# Designing a Nanobody Against a Mixed Acidic and Hydrophobic Site on a *Hydrogenimonas* CZB Domain

The site posed a problem of mixed chemistry. Hydrophobic side chains on its helices called for nonpolar partners, but acidic residues lay among them, and a lysine stood to one side. A binder therefore had to bury greasy surface without leaving charges and polar groups unpaired.

The target was a CZB (chemoreceptor zinc-binding) domain-containing protein from *Hydrogenimonas*. The binder was a nanobody, a single antibody domain that contacts its target mainly through three loops, CDR1 to CDR3. Both chains are numbered sequentially from their first residue.

Target sequence: MKIDHIVFKSKAYTTVLNERSELVEEFSDHHSCRMGKWYYEGAGKRFFSHTKAYKAMEGPHATVHKMVLETIPCALEKNCLTHEKRELVVKNFSKMEEASNTLFKLIREMIREANADIIDIIEPMQKSA

Starting nanobody: EVQLVESGGGVVQPGGSLRLSCAASGSLANVINSAWYRQAPGKQRELVALIINKEIAGSADSVKGRFTISRVNAKDTVYLQMNSLRPEDTALYYCYMKFDIGGGDVKYWGQGTLVTVSS

In the starting model, Leu47, Leu50, Ile52 and Ile56 of the binder covered a target surface that included Val24, Leu69, Ile72, Pro73 and Leu76. Binder residues Asn33, Tyr96 and Lys98 engaged target Glu25, and Asp100 formed a salt bridge with target Lys37.

Every structure and every change in binding reported here was computed by a model judging predicted interfaces; nothing was measured, and whether any design binds is unknown. In each round, substitutions were made in the best design so far, called the parent.

## 1. p.Ile32Leu/p.Gly58Asn/p.Ser59Leu

Ile32, in CDR1, packed against target Ser28. Gly58 and Ser59, in CDR2, made only marginal contact with target Leu76, and Ser59 also brushed Glu77. Introduced into this binder, the triple substitution was predicted to be a severe setback for binding, and the parent was retained. The model reached no reliable placement, so no new contacts could be read and the cause could not be assigned to any one residue.

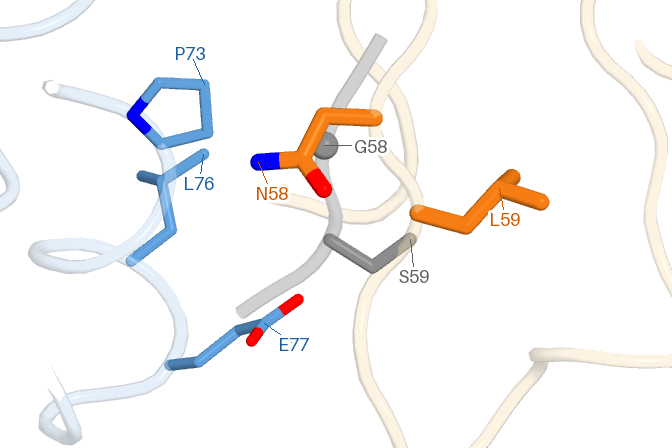
Close-up of p.Gly58Asn and p.Ser59Leu near target Pro73, Leu76 and Glu77, with old side chains gray, new ones orange and target residues blue. Each close-up shows one of several predicted models, with close polar atoms joined by dashes; the text follows the consensus of the predictions, so the two can differ.

## 2. p.Ile52Leu/p.Gly102Arg

Ile52, in CDR2, packed on target Leu69 and Ile72, while Gly102, in CDR3, lightly touched Lys37. The double variant was set against the parent, and its predicted binding was far superior; it became the new parent. Leu52 now packed on Val24, Leu69 and Pro73, and Arg102 made slight contact with Glu41. Asn33 gained a hydrogen bond to the backbone of Phe27, and the backbones of Ile101 and Gly103 gained bonds to Lys37 and Glu41. Both substitutions suited their surroundings, one nonpolar among nonpolar residues and one positive near an acid, but their shares could not be separated.

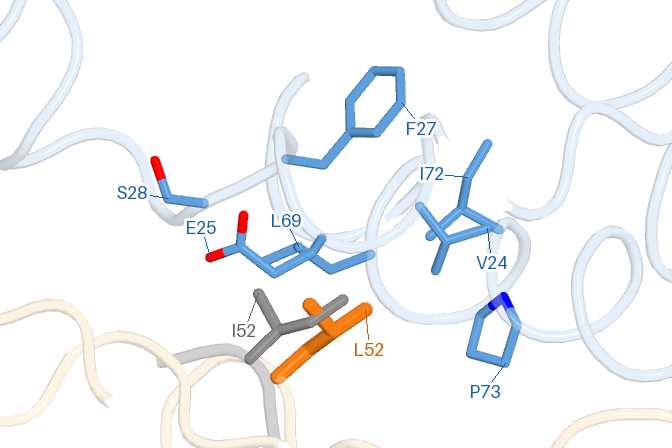
Close-up of p.Ile52Leu with target Val24, Glu25, Phe27, Ser28, Leu69, Ile72 and Pro73.

## 3. p.Arg102Tyr/p.Gly104Tyr

Arg102 lightly touched target Glu41, and the backbone of Gly104, also in CDR3, was hydrogen-bonded to Lys37. Affinity after the paired substitution was predicted to stand below that of the parent, which was kept. The tyrosines made only slight contacts with the same two target residues. The salt bridge from Asp100 to Lys37 disappeared, as did the backbone bond from Ile101, while that of Gly103 shifted from Glu41 to Lys37. Loss of the Asp100 charge pair probably contributed.

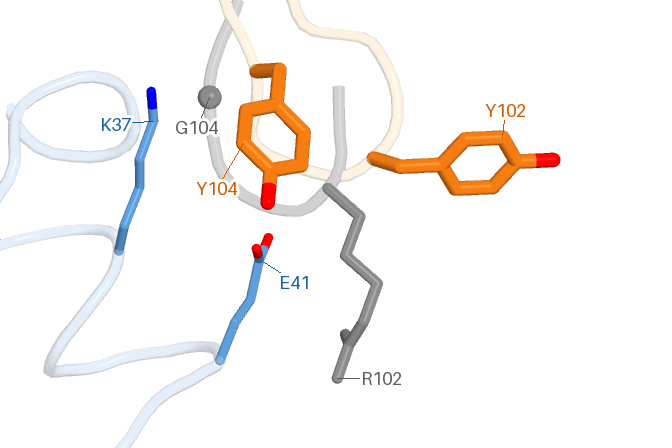
Close-up of p.Arg102Tyr and p.Gly104Tyr with target Lys37 and Glu41.

## 4. p.Asn33Ile/p.Ile101Glu/p.Gly104Leu

The side chain of Asn33, in CDR1, was hydrogen-bonded to the backbones of target Glu25 and Phe27. Ile101 and Gly104 each made a backbone hydrogen bond to Lys37. Introduced into this binder, the three substitutions were predicted to be a large setback for binding, and the parent stood. With no dependable pose, the new contacts remained unknown. Isoleucine has no side-chain group able to form hydrogen bonds, so the loss of those made by Asn33 was a likely factor.

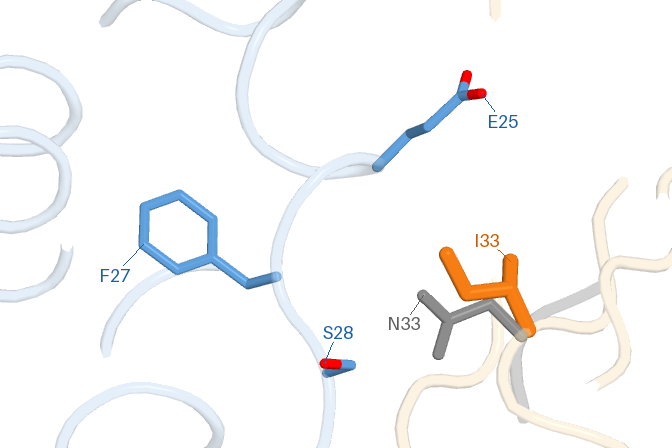
Close-up of p.Asn33Ile with target Glu25, Phe27 and Ser28.

## 5. p.Ser59Met/p.Arg102His

Ser59 lay at the edge of target Leu76 and Glu77, and Arg102 lightly touched Glu41. The variant was set against the parent, and its predicted binding was practically indistinguishable; the parent was retained. Met59 touched its neighbors as lightly as serine had. His102 packed on Glu41 and hydrogen-bonded to it, but Gly103 lost its backbone bond to that same residue. The gain and the loss may have offset each other.

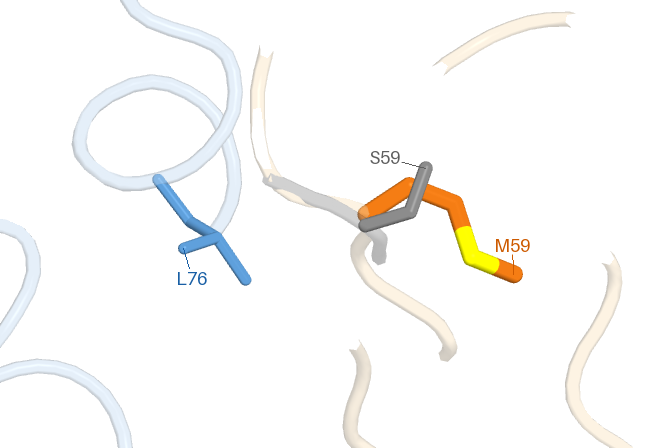
Close-up of p.Ser59Met with target Leu76.

## 6. p.Leu50Trp/p.Asn53Glu/p.Lys98Arg

Leu50, in CDR2, packed on target Val24 and Glu25, and nearby Asn53 packed on Asp29 and Leu69. Lys98, in CDR3, formed a salt bridge with Glu25 and a hydrogen bond to its backbone. Affinity after the triple substitution was predicted to stand far below that of the parent, which was kept. The model gave no trustworthy arrangement to inspect. Glu53 would have placed a negative charge near Asp29, a plausible source of repulsion, though the other two substitutions could equally have been responsible.

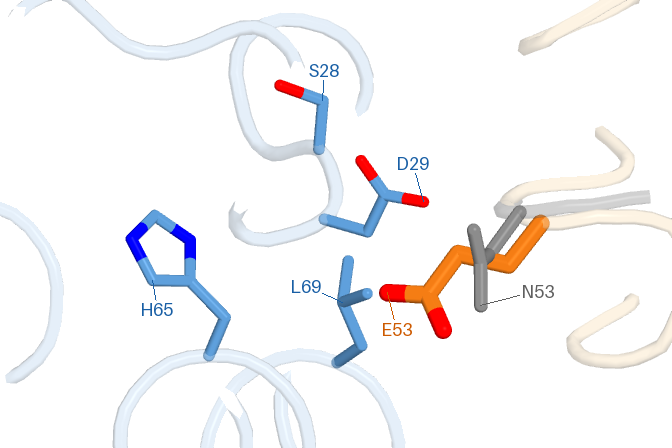
Close-up of p.Asn53Glu, laid onto the earlier design's pose, with target Ser28, Asp29, His65 and Leu69.

## 7. p.Asn33Tyr/p.Ile56Leu

Asn33 held the backbones of target Glu25 and Phe27, and Ile56, in CDR2, packed on Leu69 and Glu70. Introduced into this binder, the pair was predicted to be a large setback for binding, and the parent remained. Tyr33 packed on Glu25 but made neither hydrogen bond, and Leu56 kept only Leu69. Leu50 exchanged its packing on Glu25 for Leu76, and Asp100 gained a hydrogen bond to Ser32. Ile32 lost Ser28, and Asp61 lost its backbone bond with Leu76. The aromatic ring apparently could not replace the polar contacts of asparagine.

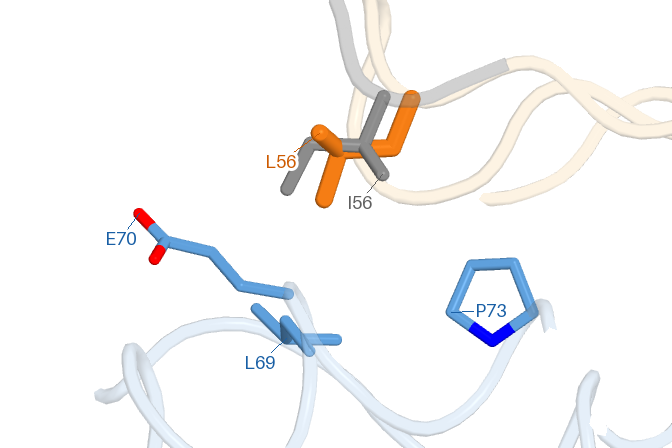
Close-up of p.Ile56Leu with target Leu69, Glu70 and Pro73.

## 8. p.Asn53Lys/p.Ser59Lys

Asn53 packed on target Asp29 and Leu69, and Ser59 brushed Leu76 and Glu77. The double-lysine variant was set against the parent, and its predicted binding was far inferior; the parent was kept. Lys53 formed a salt bridge with Asp29, Lys59 still made only slight contact, and Asp100 both packed on and hydrogen-bonded to Ser32. However, Asn33 lost its bond to the Phe27 backbone, Ala60 its packing on Leu76, and Tyr96 its packing on Glu25. The new charge pair seemingly did not repay these losses.

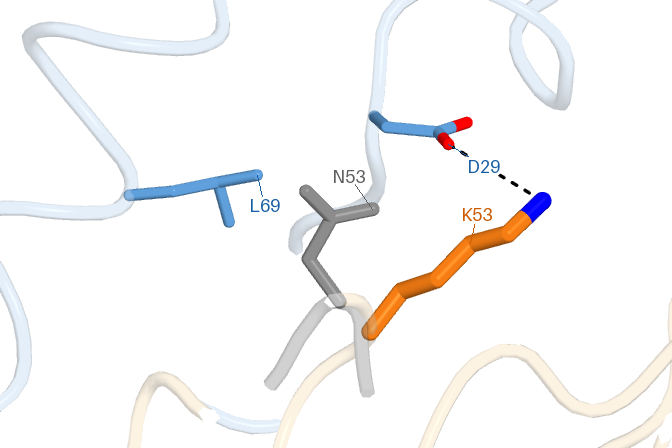
Close-up of p.Asn53Lys with target Asp29 and Leu69.

## 9. p.Val31Ala/p.Asp105Asn

Neither Val31, in CDR1, nor Asp105, in CDR3, had a steady target contact. Affinity after the paired substitution was predicted to stand above that of the parent, and the variant replaced it. Ala31 still made no steady contact, Asn105 lightly touched target Ser32, and Ile32 lost its packing on Ser28. These contacts hardly explained the gain. Removing a negative charge from a binder facing an acid-rich site may have helped.

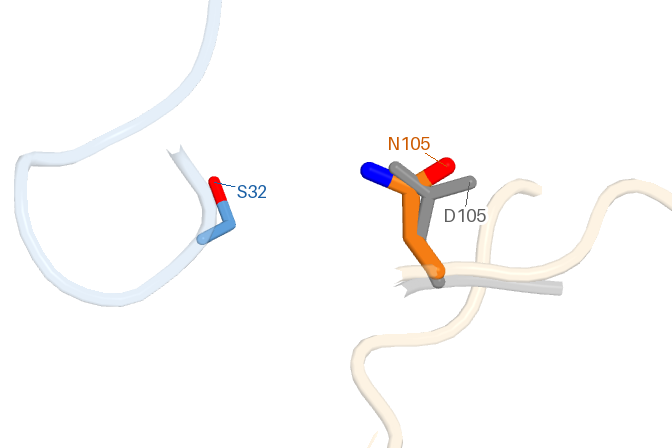
Close-up of p.Asp105Asn with target Ser32.

## 10. p.Gly58Thr/p.Gly103Thr/p.Gly104Arg

Gly58 lightly touched target Leu76 and Glu77, the backbone of Gly103 was bonded to Glu41, and Gly104 brushed Lys37. Introduced into this binder, the three substitutions were predicted to be roughly neutral for binding, and the parent was retained. Thr58 packed on Pro73 and hydrogen-bonded to Glu77, while Thr103 and Arg104 only touched Lys37. Leu52 exchanged Val24 for Pro73, Asn53 gained a bond to the Asp29 backbone, and a backbone bond to Lys37 passed from Ile101 to Arg102. The positive charge of Arg104 near Lys37 may have offset the gain at Thr58.

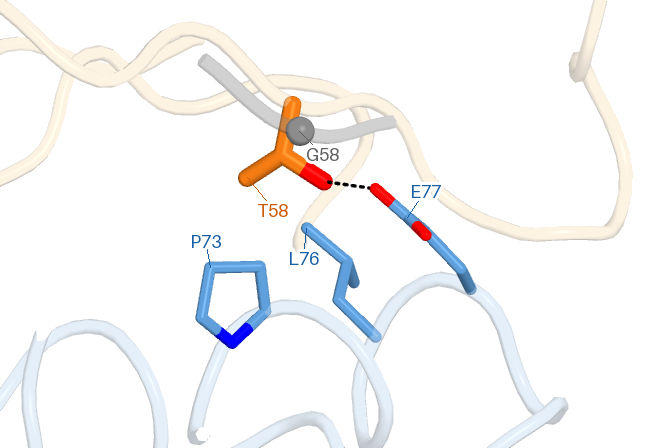
Close-up of p.Gly58Thr with target Pro73, Leu76 and Glu77.

## 11. p.Gly103Ser/p.Asn105Ile

Gly103 offered a backbone hydrogen bond to target Glu41, and Asn105 lightly touched Ser32. The variant was set against the parent, and its predicted binding was again nearly indistinguishable; the parent stood. Ser103 had no steady contact, and Ile105 touched Ser32 no more firmly than asparagine had. Asp100 gained a hydrogen bond to Ser32, which may have compensated for the one lost at Glu41.

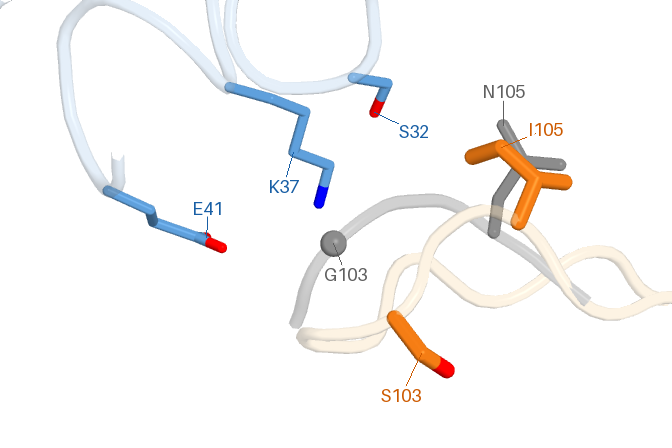
Close-up of p.Gly103Ser and p.Asn105Ile with target Ser32, Lys37 and Glu41.

## 12. p.Asn53Ser/p.Gly103Thr

Asn53 packed on target Asp29 and Leu69, and Gly103 kept its backbone bond to Glu41. Affinity after the paired substitution was predicted to stand about level with that of the parent, which was retained. Ser53 made only slight contact with its two neighbors, and Thr103 had no steady contact. Serine is smaller than asparagine but still polar, and the lost contacts appeared to cost little.

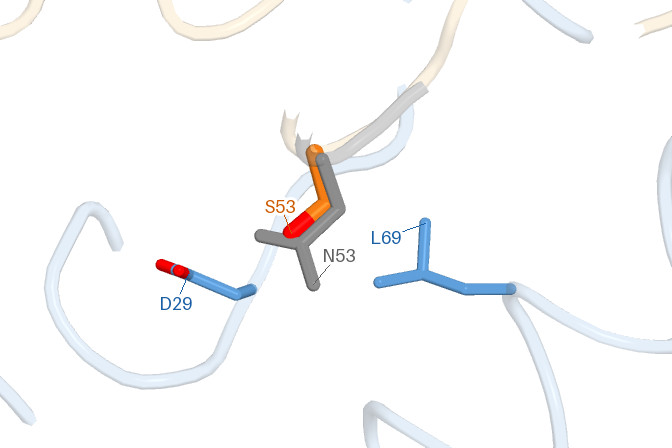
Close-up of p.Asn53Ser with target Asp29 and Leu69.

## 13. p.Asn53Arg/p.Gly103Ser

The same two parent residues were involved: Asn53 against target Asp29 and Leu69, and Gly103 bonded through its backbone to Glu41. Introduced into this binder, the pair was predicted to be a setback for binding, and the parent was kept. Arg53 retained the packing and added a salt bridge with Asp29. Ser103 lost its steady contact, and Leu52 no longer packed on Val24. As with lysine, pairing with Asp29 brought no predicted benefit, perhaps because a large charged side chain fitted poorly beside Leu69.

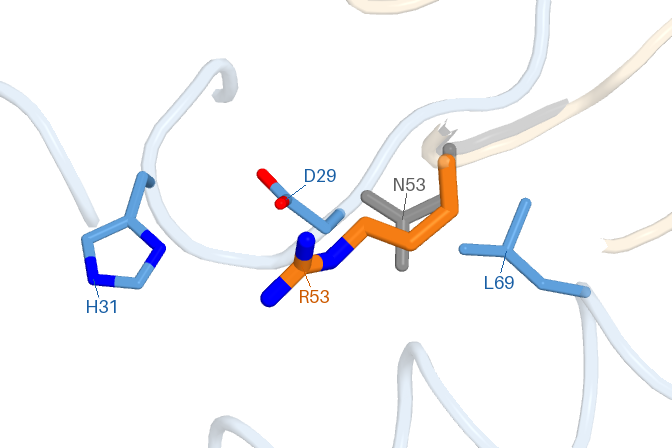
Close-up of p.Asn53Arg with target Asp29, His31 and Leu69.

## 14. p.Asn33Ser/p.Ile56Leu

In this parent, Asn33 made hydrogen bonds to target Glu25 and to the backbones of Glu25 and Phe27, while Ile56 packed on Leu69 and Glu70. The variant was set against the parent, and its predicted binding was far inferior; the parent remained. Ser33 kept a bond to Glu25 but lost both backbone partners. Leu56 kept Leu69 alone, and Gly103 lost its bond to Glu41. Serine, shorter than asparagine, probably could not satisfy as many partners.

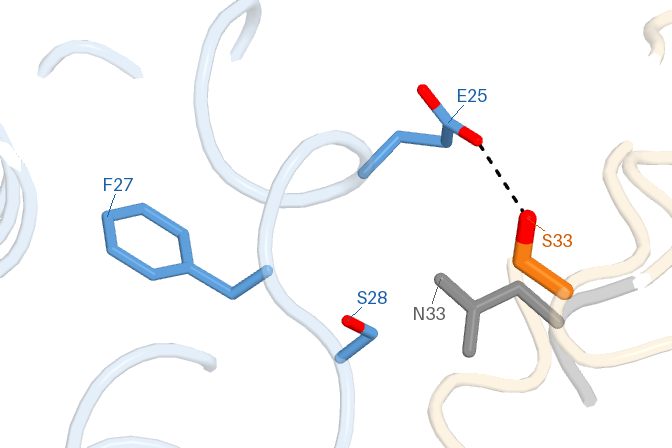
Close-up of p.Asn33Ser with target Glu25, Phe27 and Ser28.

## 15. p.Ser59Ala/p.Asp100Gly/p.Ile101Lys

Ser59 brushed target Leu76 and Glu77. Asp100 packed on Ser32 and formed a salt bridge with Lys37, to which Ile101 was also bonded through its backbone. Affinity after the triple substitution was predicted to stand below that of the parent, which was kept. Ala59 touched the same residues as before, Gly100 had no steady contact, and Lys101 only brushed Lys37. Removing a negative charge and adding a positive one beside this lysine was probably unfavorable.

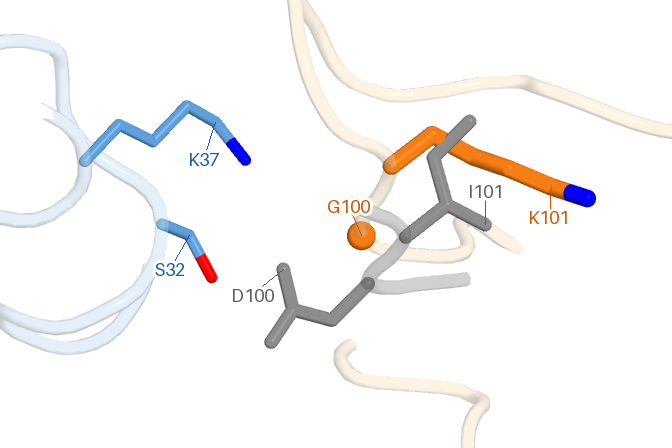
Close-up of p.Asp100Gly and p.Ile101Lys with target Ser32 and Lys37.

## 16. p.Asn53Ser/p.Ala57Ile/p.Gly58Thr

Asn53 packed on target Asp29 and Leu69, Ala57 had no steady contact, and Gly58 lightly touched Leu76 and Glu77. Introduced into this binder, the three substitutions were predicted to be an improvement for binding, and the variant became the parent. Ser53 kept Leu69 but not Asp29, and Ile57 still made no steady contact. Thr58 packed on Pro73 and Leu76 and hydrogen-bonded to Glu77. Asn33 added packing on Glu25, while Leu52 lost Val24. Threonine, with both a methyl and a hydroxyl group, plausibly suited this mixed patch, although its contribution was not isolated.

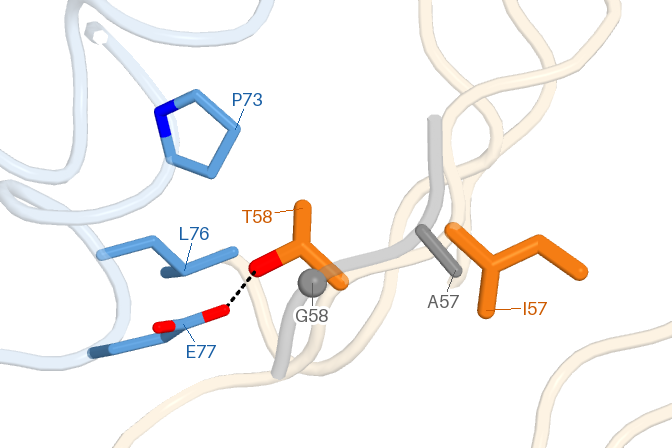
Close-up of p.Ala57Ile and p.Gly58Thr with target Pro73, Leu76 and Glu77.

## 17. p.Ser53Asn/p.Arg102Lys

Ser53 packed on target Leu69, and Arg102 lightly touched Glu41. The variant was set against the parent, and its predicted binding was close to indistinguishable; the parent was retained. Asn53 packed on Asp29 and Leu69 and hydrogen-bonded to the Asp29 backbone, yet these added contacts brought no predicted gain. Lys102 touched Glu41 as lightly as arginine had, consistent with its keeping the positive charge.

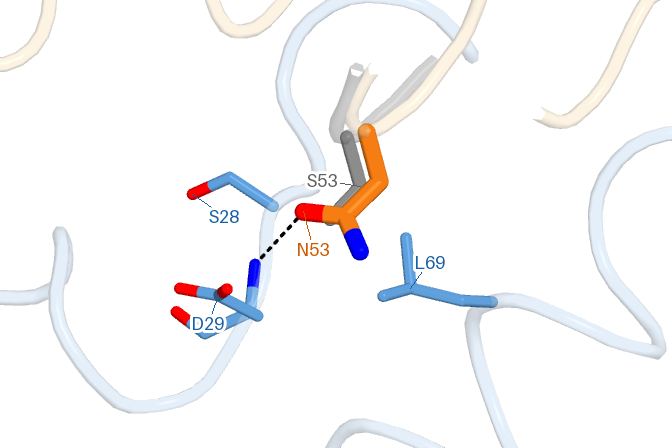
Close-up of p.Ser53Asn with target Ser28, Asp29 and Leu69.

## 18. p.Ile32Arg/p.Leu50Tyr

Ile32 lightly touched target Ser28 and Ser32, and Leu50 packed on Val24 and Glu25. Affinity after the paired substitution was predicted to stand far below that of the parent, which was kept. No convincing pose emerged from which to read contacts. Tyrosine is bulkier and more polar than leucine and may have suited the surface around Val24 poorly, but Arg32 could also have been at fault.

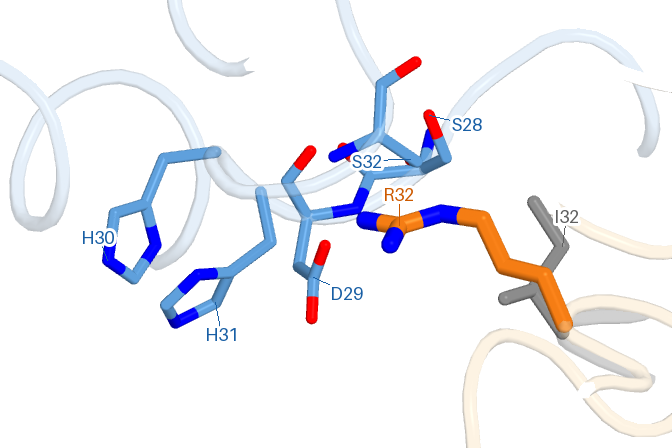
Close-up of p.Ile32Arg, laid onto the earlier design's pose, with target Ser28, Asp29, His30, His31 and Ser32.

## 19. The resulting design and what the site favored

The best design was the variant from round 16. It carried p.Val31Ala, p.Ile52Leu, p.Asn53Ser, p.Ala57Ile, p.Gly58Thr, p.Gly102Arg and p.Asp105Asn, and its binding was predicted to be far better than that of the starting nanobody.

Final nanobody: EVQLVESGGGVVQPGGSLRLSCAASGSLANAINSAWYRQAPGKQRELVALILSKEIITSADSVKGRFTISRVNAKDTVYLQMNSLRPEDTALYYCYMKFDIRGGNVKYWGQGTLVTVSS

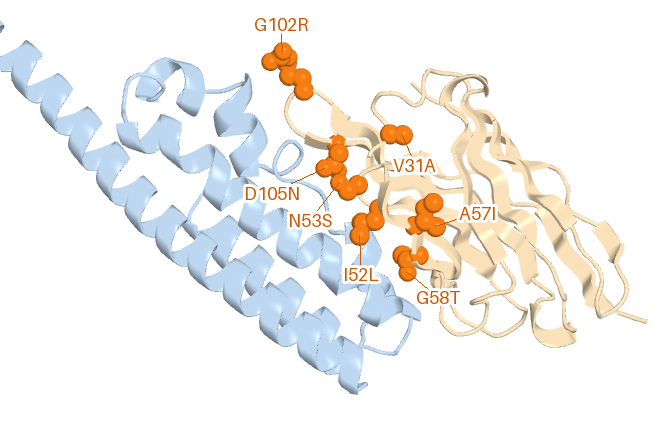
The whole final complex, with the target pale blue, the binder pale orange and the side chains that differ from the start shown as orange spheres.

Because substitutions were always made in groups, the lessons are what the predictions favored, not proven effects of single residues. The hydrophobic center of the site, around target Val24, Leu69, Pro73 and Leu76, favored medium-sized nonpolar side chains: leucine at binder positions 47, 50 and 52, and isoleucine at 56. Tryptophan or tyrosine at position 50, and leucine at 56, appeared only in variants predicted to be much weaker.

Target Glu25 favored a polar and positive set of partners. Asn33 was the clearest case, since isoleucine, tyrosine and serine there all accompanied large predicted losses. Tyr96 and Lys98 completed the set, although Tyr96 was never varied and Lys98 only once, in company.

Target Lys37 favored an acid at position 100. Beside Glu41, arginine, lysine and histidine at position 102 were predicted to serve about equally well, while tyrosine appeared only in a weaker variant.

At the rim, position 58 favored threonine, which could meet Pro73, Leu76 and Glu77 together, though one of its two trials was neutral. Position 53 favored a small, uncharged polar residue; glutamate, lysine and arginine all coincided with losses, even when a salt bridge with Asp29 formed. Adding a contact was thus no guarantee of predicted gain. The predictions favored preserving the Asn33 and Asp100 interactions and the nonpolar core first, and adjusting the rim afterwards.